The surface covered by this antibody Fv was a patch of helices and loops on a putative transcriptional regulator, a putative phage repressor from Bacteroidota. It was rich in lysine and arginine, with a few acidic and nonpolar side chains among them.

Target sequence: MTDLGLYLSRKSVNRSDVSRKTGISKTRLSELSNNKRTKLRANELYLIALAIDVEPCDVFKEVCKKLKLKEEN

Starting Fv: VH: QVQLVQSGAEVKKPGASVKVSCKGSGRSFLFRVIHWVRQAPGQRLEWIGEILPLKSETKYNQKFKGRVTLTVDISASTAYMELSSLRSEDTAVYYCARQTYHFGGGFDIWGQGTLVTVSS VL: DVVMTQSPLSLPVTPGEPASISCRSSQSLVDSDGNNYLNWYLQKPGQSPQLLIYGASNRASGVPDRFSGSGSGTDFTLKISRVEAEDVGVYYCMQALQSPYTFGQGTKVEIK

The predicted pose of the binder on its target:
């Protein structure tokens, strides 16, 4: 499960409701939630955040929380 | 602090129409499904229909097909329910309610209700 | 239409005692994701309904933990572990899986 998938699960998100509001298919939402190779688009993140009444920045921070800039040695 | 504020009570004669307003607050109005529910005196709640303001998409209880119209004014954050060809059986309190984003499809915010009385 | 049947329809209670309300649907309320589309509302005297439980078992924001929901499919239960005076009113279950969305008859909870 992706970080997005965990976030949506913890918030008890209705996937059909998100799909209706955003136009993102339920199949696509499932891929975004479960397949770590599936790339999340910026517009998808923004629309998902709006559909569940959260600040887009909060979703962005959650899905990007493990990313770090590489250090040079 | 999300609120749904409805228009005031109405008295109508049979055959007339009524239009009830439901004013939301906050920027989420556009993205939340608004439902309409009525309750006749001493009876259970009855679902009338829903509208998604973002797309002006509606669903109606077939019991009211042809008599009910749901609309929105996005710039005013207001949903409307118009019921035509009124009958005495339409006497009820009419509520608007907002659907949660959680699974289950519950209605998490309700308007205060609008009493519509139909009498000859 | 999905028929929702509540029992009992009247429930006199003594404060501090538990209360239990049953709701049965004529069809399964489980969707393709395994979630139950069953919700519970309380309508206090003279007020609009308020959401207590969504998805059969999840308490809505601000709802005291003395309220709990259980069940799946066609049989659902709302429990109040210790009834308080402010818990009086009519309790409704609602299904939101299939249009038209439908409510139970209501269970009037009152202090005896």
């Amino acid at each position: 499960m992706t970080d997005l998938g965990l976030y949506l699960s913890r918030k008890s998100v209705n996937r059909s409701d998100v799909s209706r509001k955003t136009g993102i298919s339920k199949t696509r939402l499932s891929e975004l939630s479960n397949n770590k190779r599936t790339k999340l688009r910026a517009n998808e993140l923004y629309l998902i955040a709006l559909a569940i009444d959260v600040e887009p920045c909060d979703v962005f921070k959650e899905v990007c929380k493990k990313l770090k800039l590489k250090e040079e040695n | 602090q999300v609120q749904l504020v409805q228009s005031g009570a109405e008295v109508k004669k049979p055959g007339a129409s009524v239009k009830v307003s439901c004013k939301g607050s906050g920027r989420s109005f556009l993205f939340r499904v608004i439902h309409w529910v009525r309750q006749a005196p001493g009876q259970r709640l009855e679902w009338i229909g829903e509208i998604l303001p973002l797309k002006s998409e509606t669903k109606y209880n077939q019991k009211f097909k042809g008599r009910v119209t749901l609309t929105v004014d996005i710039s005013a954050s207001t949903a409307y329910m118009e019921l035509s060809s009124l009958r005495s059986e339409d006497t009820a309190v009419y509520y608007c309610a907002r659907q949660t984003y959680h699974f289950g499809g519950g209605f998490d915010i309700w308007g205060q209700g609008t009493l519509v009385t139909v009498s000859s | 239409d999905v028929v929702m049947t509540q029992s009992p329809l009247s429930l006199p209670v003594t404060p501090g005692e538990p209360a239990s309300i049953s709701c049965r649907s004529s069809q399964s309320l489980v969707d393709s994701d395994g979630n139950n589309y069953l919700n519970w509302y309380l309508q206090k005297p003279g007020q609009s309904p308020q959401l207590l439980i969504y998805g059969a078992s999840n308490r809505a924001s601000g709802v005291p933990d003395r309220f709990s929901g259980s069940g799946s499919g066609t049989d659902f239960t709302l429990k109040i572990s210790r009834v308080e005076a402010e818990d009086v009113g009519v309790y409704y279950c609602m299904q939101a899986l299939q249009s038209p969305y439908t409510f139970g008859q209501g269970t009037k909870v009152e202090i005896k």

Every complex described here was modeled, and every binding outcome was predicted from those models rather than measured. HC and LC mark the antibody's heavy and light chains, each numbered sequentially rather than by an antibody scheme. Each design made one substitution in the parent sequence, meaning the best sequence up to that point.

The first design made HC F31E in CDR-H1, where the phenylalanine lay against target L50 and its backbone hydrogen-bonded to target K21. The predicted effect on binding was strongly unfavorable. No reliable complex emerged, plausibly because a charge had replaced the ring that covered a nonpolar side chain.

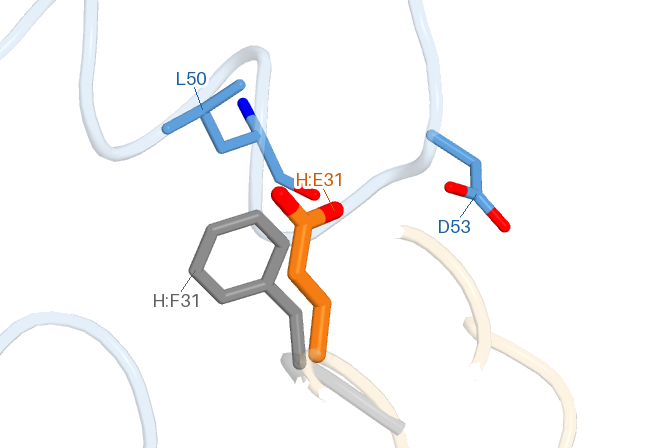
HC F31E overlaid on the parent's pose near target L50 and D53, with the old side chain gray, the new one orange and target residues blue. The close-ups each come from a single predicted structure, whose polar contacts are dashed; only those that persist from model to model count as bonds in the text.

HC V33Q replaced a CDR-H1 valine that only grazed target D17, R20 and K21. The variant was predicted to bind more strongly than the parent sequence, and took its place. The glutamine hydrogen-bonded to target D17 and K21, while HC Q99 lost its own bond to D17. A longer, polar side chain probably reached charged groups that valine could not engage.

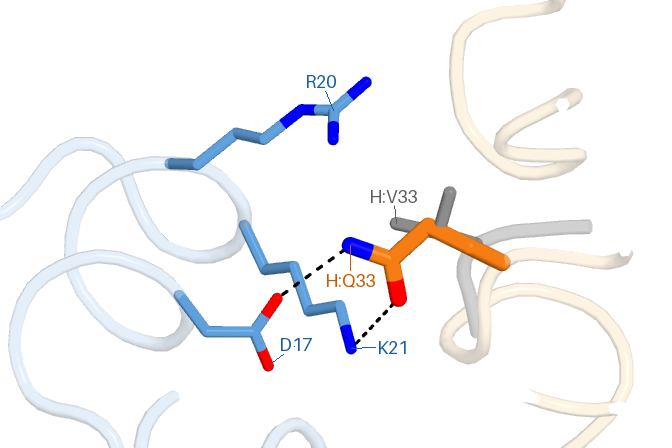
HC V33Q with target D17, R20 and K21.

HC L52I altered a CDR-H2 leucine that rested against target R20 and K21. Predicted binding after the substitution was much weaker, and the Fv could not be placed with confidence. Isoleucine branches closer to the backbone, so the fit against these long side chains may have depended on leucine's shape.

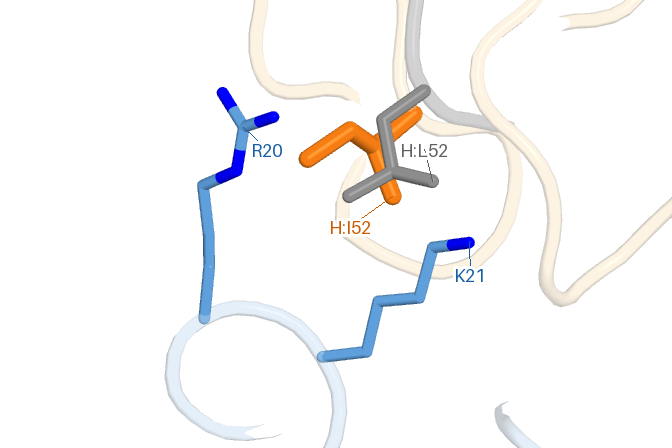
HC L52I beside target R20 and K21.

HC Y101S changed a CDR-H3 tyrosine that contacted target K11, V13 and I52 and shared a backbone hydrogen bond with target N14. Computed binding moved sharply downward. The modeling gave no dependable arrangement, and serine was presumably too small to cover the surface beneath the ring.

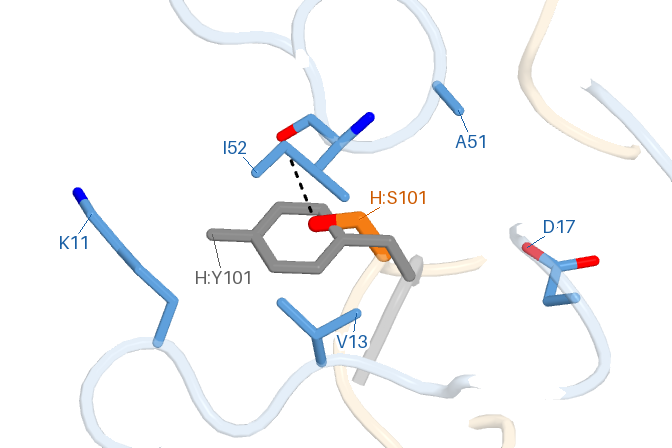
HC Y101S among target K11, V13, D17, A51 and I52.

HC Q33R exchanged the glutamine that hydrogen-bonded to target D17 and K21. Its modeled effect on binding was very unfavorable, leaving the new contacts uncertain. Arginine could in principle pair with D17, but its bulk and positive charge probably sat poorly beside target R20 and K21.

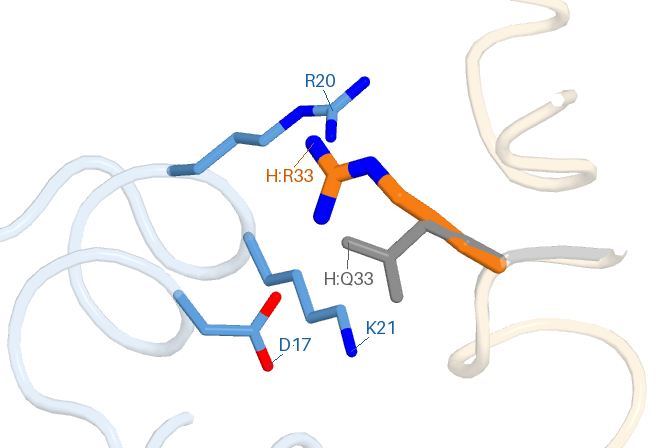
HC Q33R overlaid on the parent's pose, with target D17, R20 and K21.

HC H102L replaced the CDR-H3 histidine lying against target S12. This design was expected to bind far less strongly than the parent sequence, and it yielded no trustworthy pose. A flat, polar ring may have suited that polar stretch of loop better than a branched hydrocarbon.

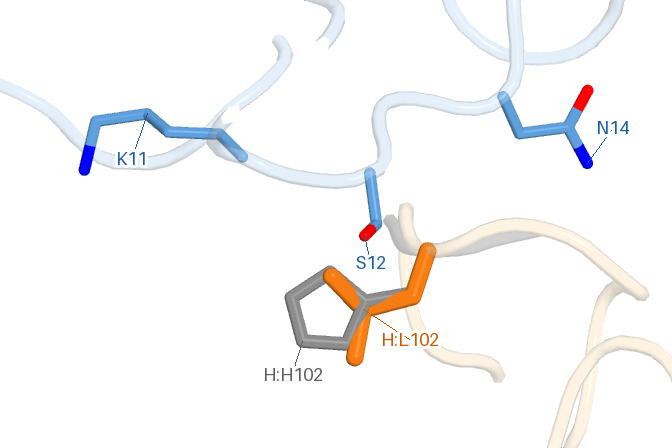
HC H102L near target K11, S12 and N14.

HC K55S shortened a CDR-H2 lysine that hydrogen-bonded to the backbone of target R20. Binding afterward was predicted to be much weaker. The geometry was unresolved, but serine likely lacked the reach to make the same bond.

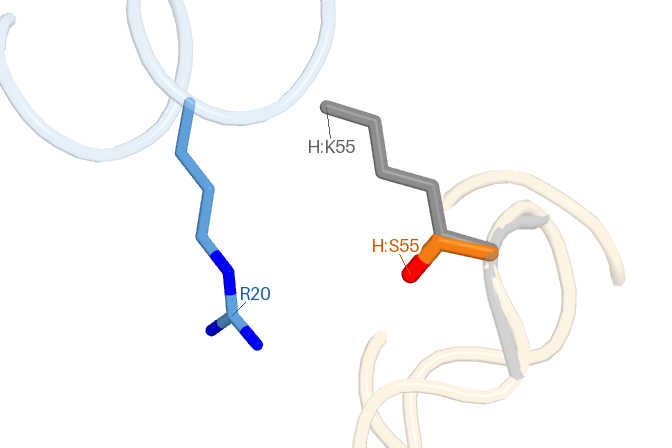
HC K55S overlaid on the parent's pose beside target R20.

HC F31E came up again, now with HC Q33 present. The phenylalanine still touched target L50 and bonded through its backbone to target K21. Predicted binding fell steeply, again without a credible complex. The neighboring glutamine apparently could not make up for trading the ring for a charge.

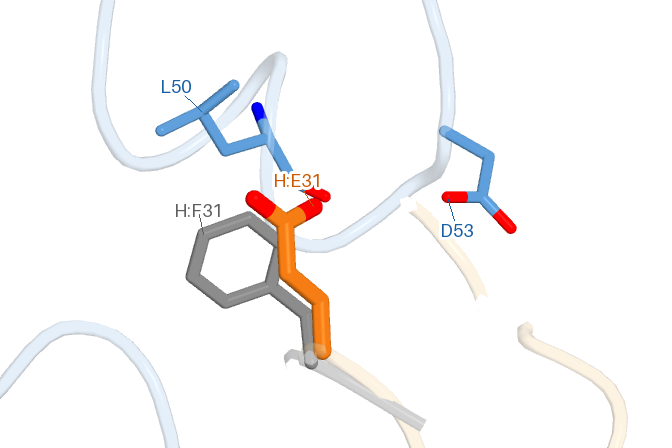
HC F31E overlaid on the parent's pose, with target L50 and D53.

HC L54D put aspartate in place of a CDR-H2 leucine that made only glancing contact with target K21. The computed effect on binding was strongly unfavorable, and no binding mode could be assigned reliably. An acid near a lysine might have seemed complementary, and the contacts did not explain the result.

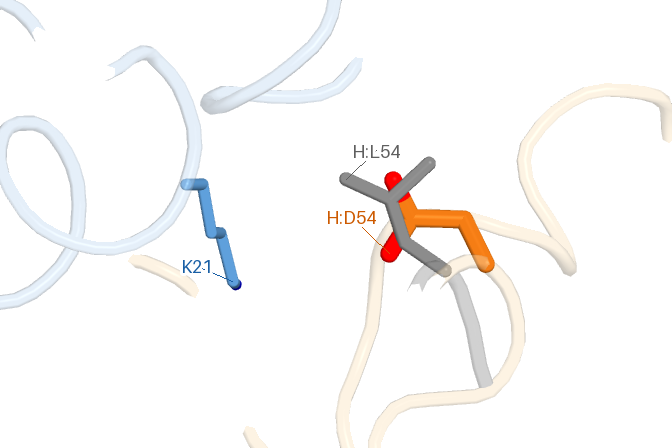
HC L54D next to target K21.

HC E57L replaced a CDR-H2 glutamate that formed a salt bridge with target R20. The variant was predicted to bind much less strongly than the parent sequence. Its placement was uncertain, but leucine could not balance the arginine's charge, which was the likely cost.

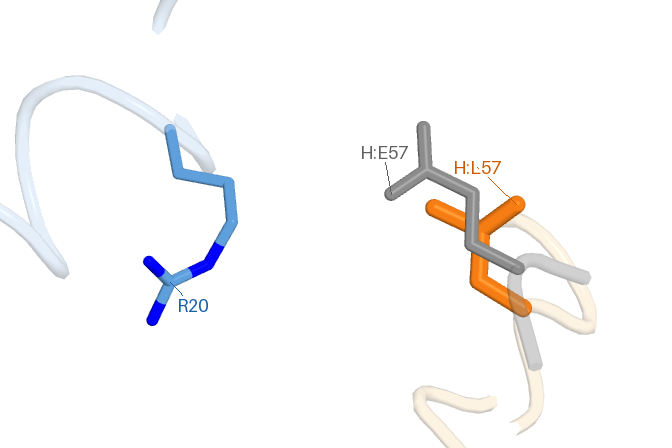
HC E57L beside target R20.

HC Q33M substituted methionine for the glutamine bonded to target D17 and K21. Modeled binding was far weaker, with no well-defined complex. Lost hydrogen bonds were probably only part of the reason, since valine had also lacked them and still gave a defined interface. The longer nonpolar chain may have crowded the charged groups without satisfying them.

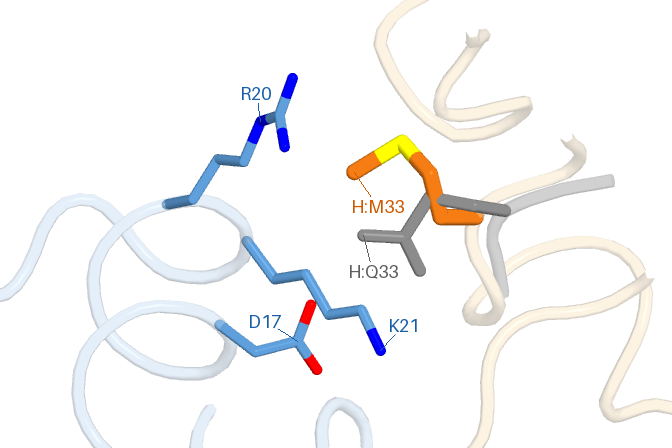
HC Q33M with target D17, R20 and K21.

HC Y101W enlarged the ring that lay against target K11, V13 and I52, at the residue whose backbone paired with target N14. Expected binding dropped sharply, and the new contacts could not be established. Taken with the serine design, this suggested a site fitted to tyrosine's size and shape.

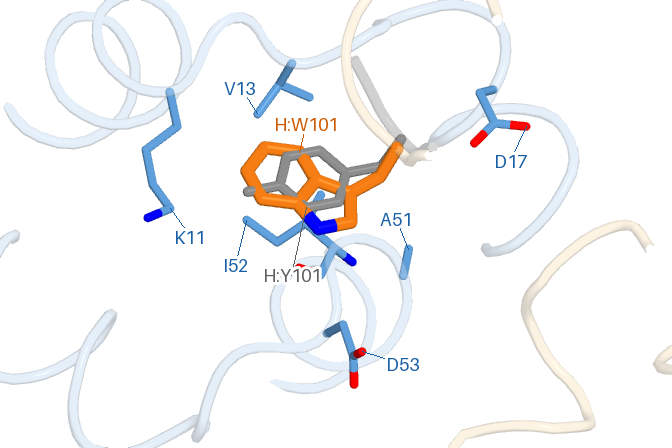
HC Y101W among target K11, V13, D17, A51, I52 and D53.

HC E50L changed the other CDR-H2 glutamate salt-bridged to target R20. The predicted effect on binding was heavily unfavorable, and no convincing pose resulted. Together with HC E57L, this implied that the arginine needed both acidic partners.

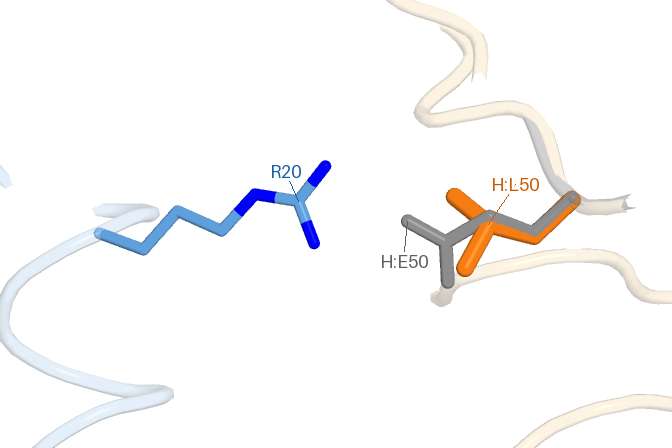
HC E50L overlaid on the parent's pose beside target R20.

HC R98K swapped an arginine at the base of CDR-H3 that only brushed target D53. The design was computed to bind far less strongly than the parent sequence and had no reliable model. With the charge preserved, so marginal a contact did not account for the loss, though the arginine may have supported the loop's shape.

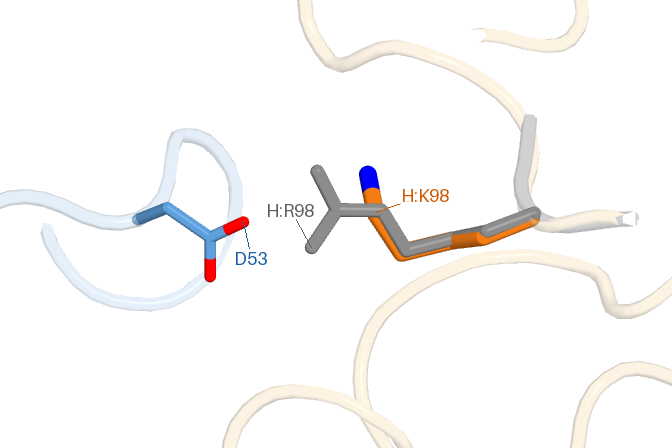
HC R98K overlaid on the parent's pose near target D53.

LC Y37F removed the hydroxyl from a CDR-L1 tyrosine that hydrogen-bonded to target N14. Predicted binding was stronger, and the substitution joined HC V33Q in the parent sequence. The phenylalanine rested against N14 instead. The hydrogen bond may have been worth less than the cost of stripping water from the hydroxyl.

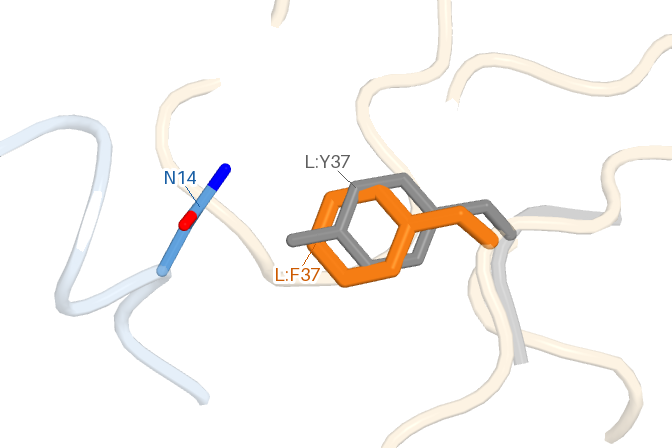
LC Y37F beside target N14.

HC L54H introduced histidine where the leucine skimmed target K21. Computed binding moved upward, and this design became the parent sequence. The histidine lay against K21 and hydrogen-bonded to its backbone, while HC R32 lost its packing against target D53 but kept the salt bridge. The ring probably helped by offering both contact surface and a hydrogen-bond donor, a combination that the leucine and aspartate side chains lacked.

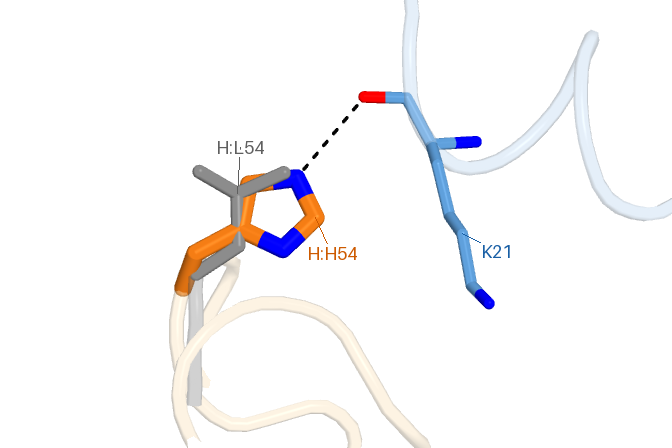
HC L54H next to target K21.

HC F103L replaced a CDR-H3 phenylalanine that contacted target S12 and N14 and shared a backbone hydrogen bond with S12. Its predicted effect on binding was unfavorable, so the parent sequence stood. Leucine kept both interactions with S12 but no longer packed against N14, suggesting that the broader ring was needed to span the two.

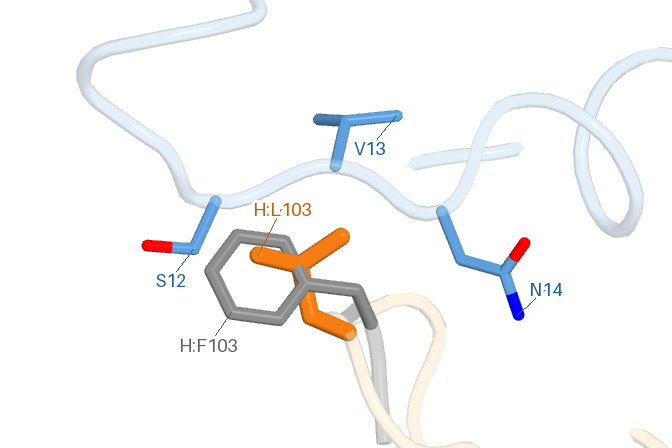
HC F103L with target S12, V13 and N14.

The best design overall carried HC V33Q, HC L54H and LC Y37F. It ranked far above the starting Fv in predicted binding, and its interface was modeled with confidence.

Final Fv: VH: QVQLVQSGAEVKKPGASVKVSCKGSGRSFLFRQIHWVRQAPGQRLEWIGEILPHKSETKYNQKFKGRVTLTVDISASTAYMELSSLRSEDTAVYYCARQTYHFGGGFDIWGQGTLVTVSS VL: DVVMTQSPLSLPVTPGEPASISCRSSQSLVDSDGNNFLNWYLQKPGQSPQLLIYGASNRASGVPDRFSGSGSGTDFTLKISRVEAEDVGVYYCMQALQSPYTFGQGTKVEIK

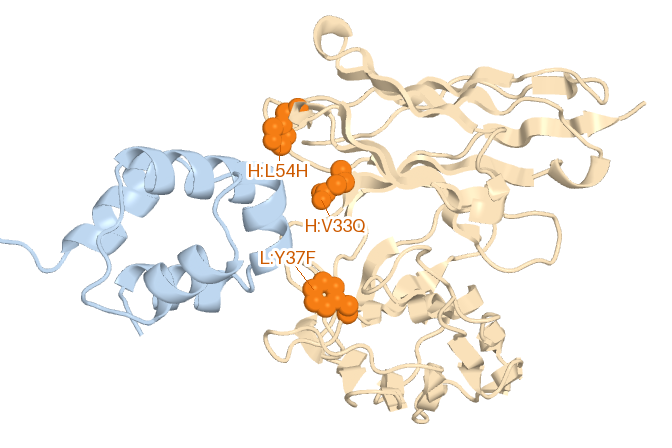
The whole final complex, with the target pale blue, the Fv pale orange and the side chains that differ from the start as orange spheres.

Against this target, the predictions favored polar partners matched closely to the helix bearing D17, R20 and K21. That meant glutamine at HC 33 for D17 and K21, glutamates at both HC 50 and HC 57 for R20, and side chains able to donate hydrogen bonds to the target backbone, histidine at HC 54 and lysine at HC 55. They also favored rings for packing: HC F31 on target L50, HC Y101 on target V13 and I52, HC H102 and F103 along the loop at target S12, and phenylalanine over tyrosine at LC 37 against target N14. The salt bridges from HC R32 to target D53 and from LC D33 to target R15 persisted, though neither position was varied.

The predictions disfavored acids at HC 31 or HC 54, arginine or methionine at HC 33, nonpolar replacements for the two glutamates, and a much smaller or larger side chain at HC 101. Even conservative exchanges fared badly at HC 52 and HC 98, where the models preferred leucine and arginine, respectively.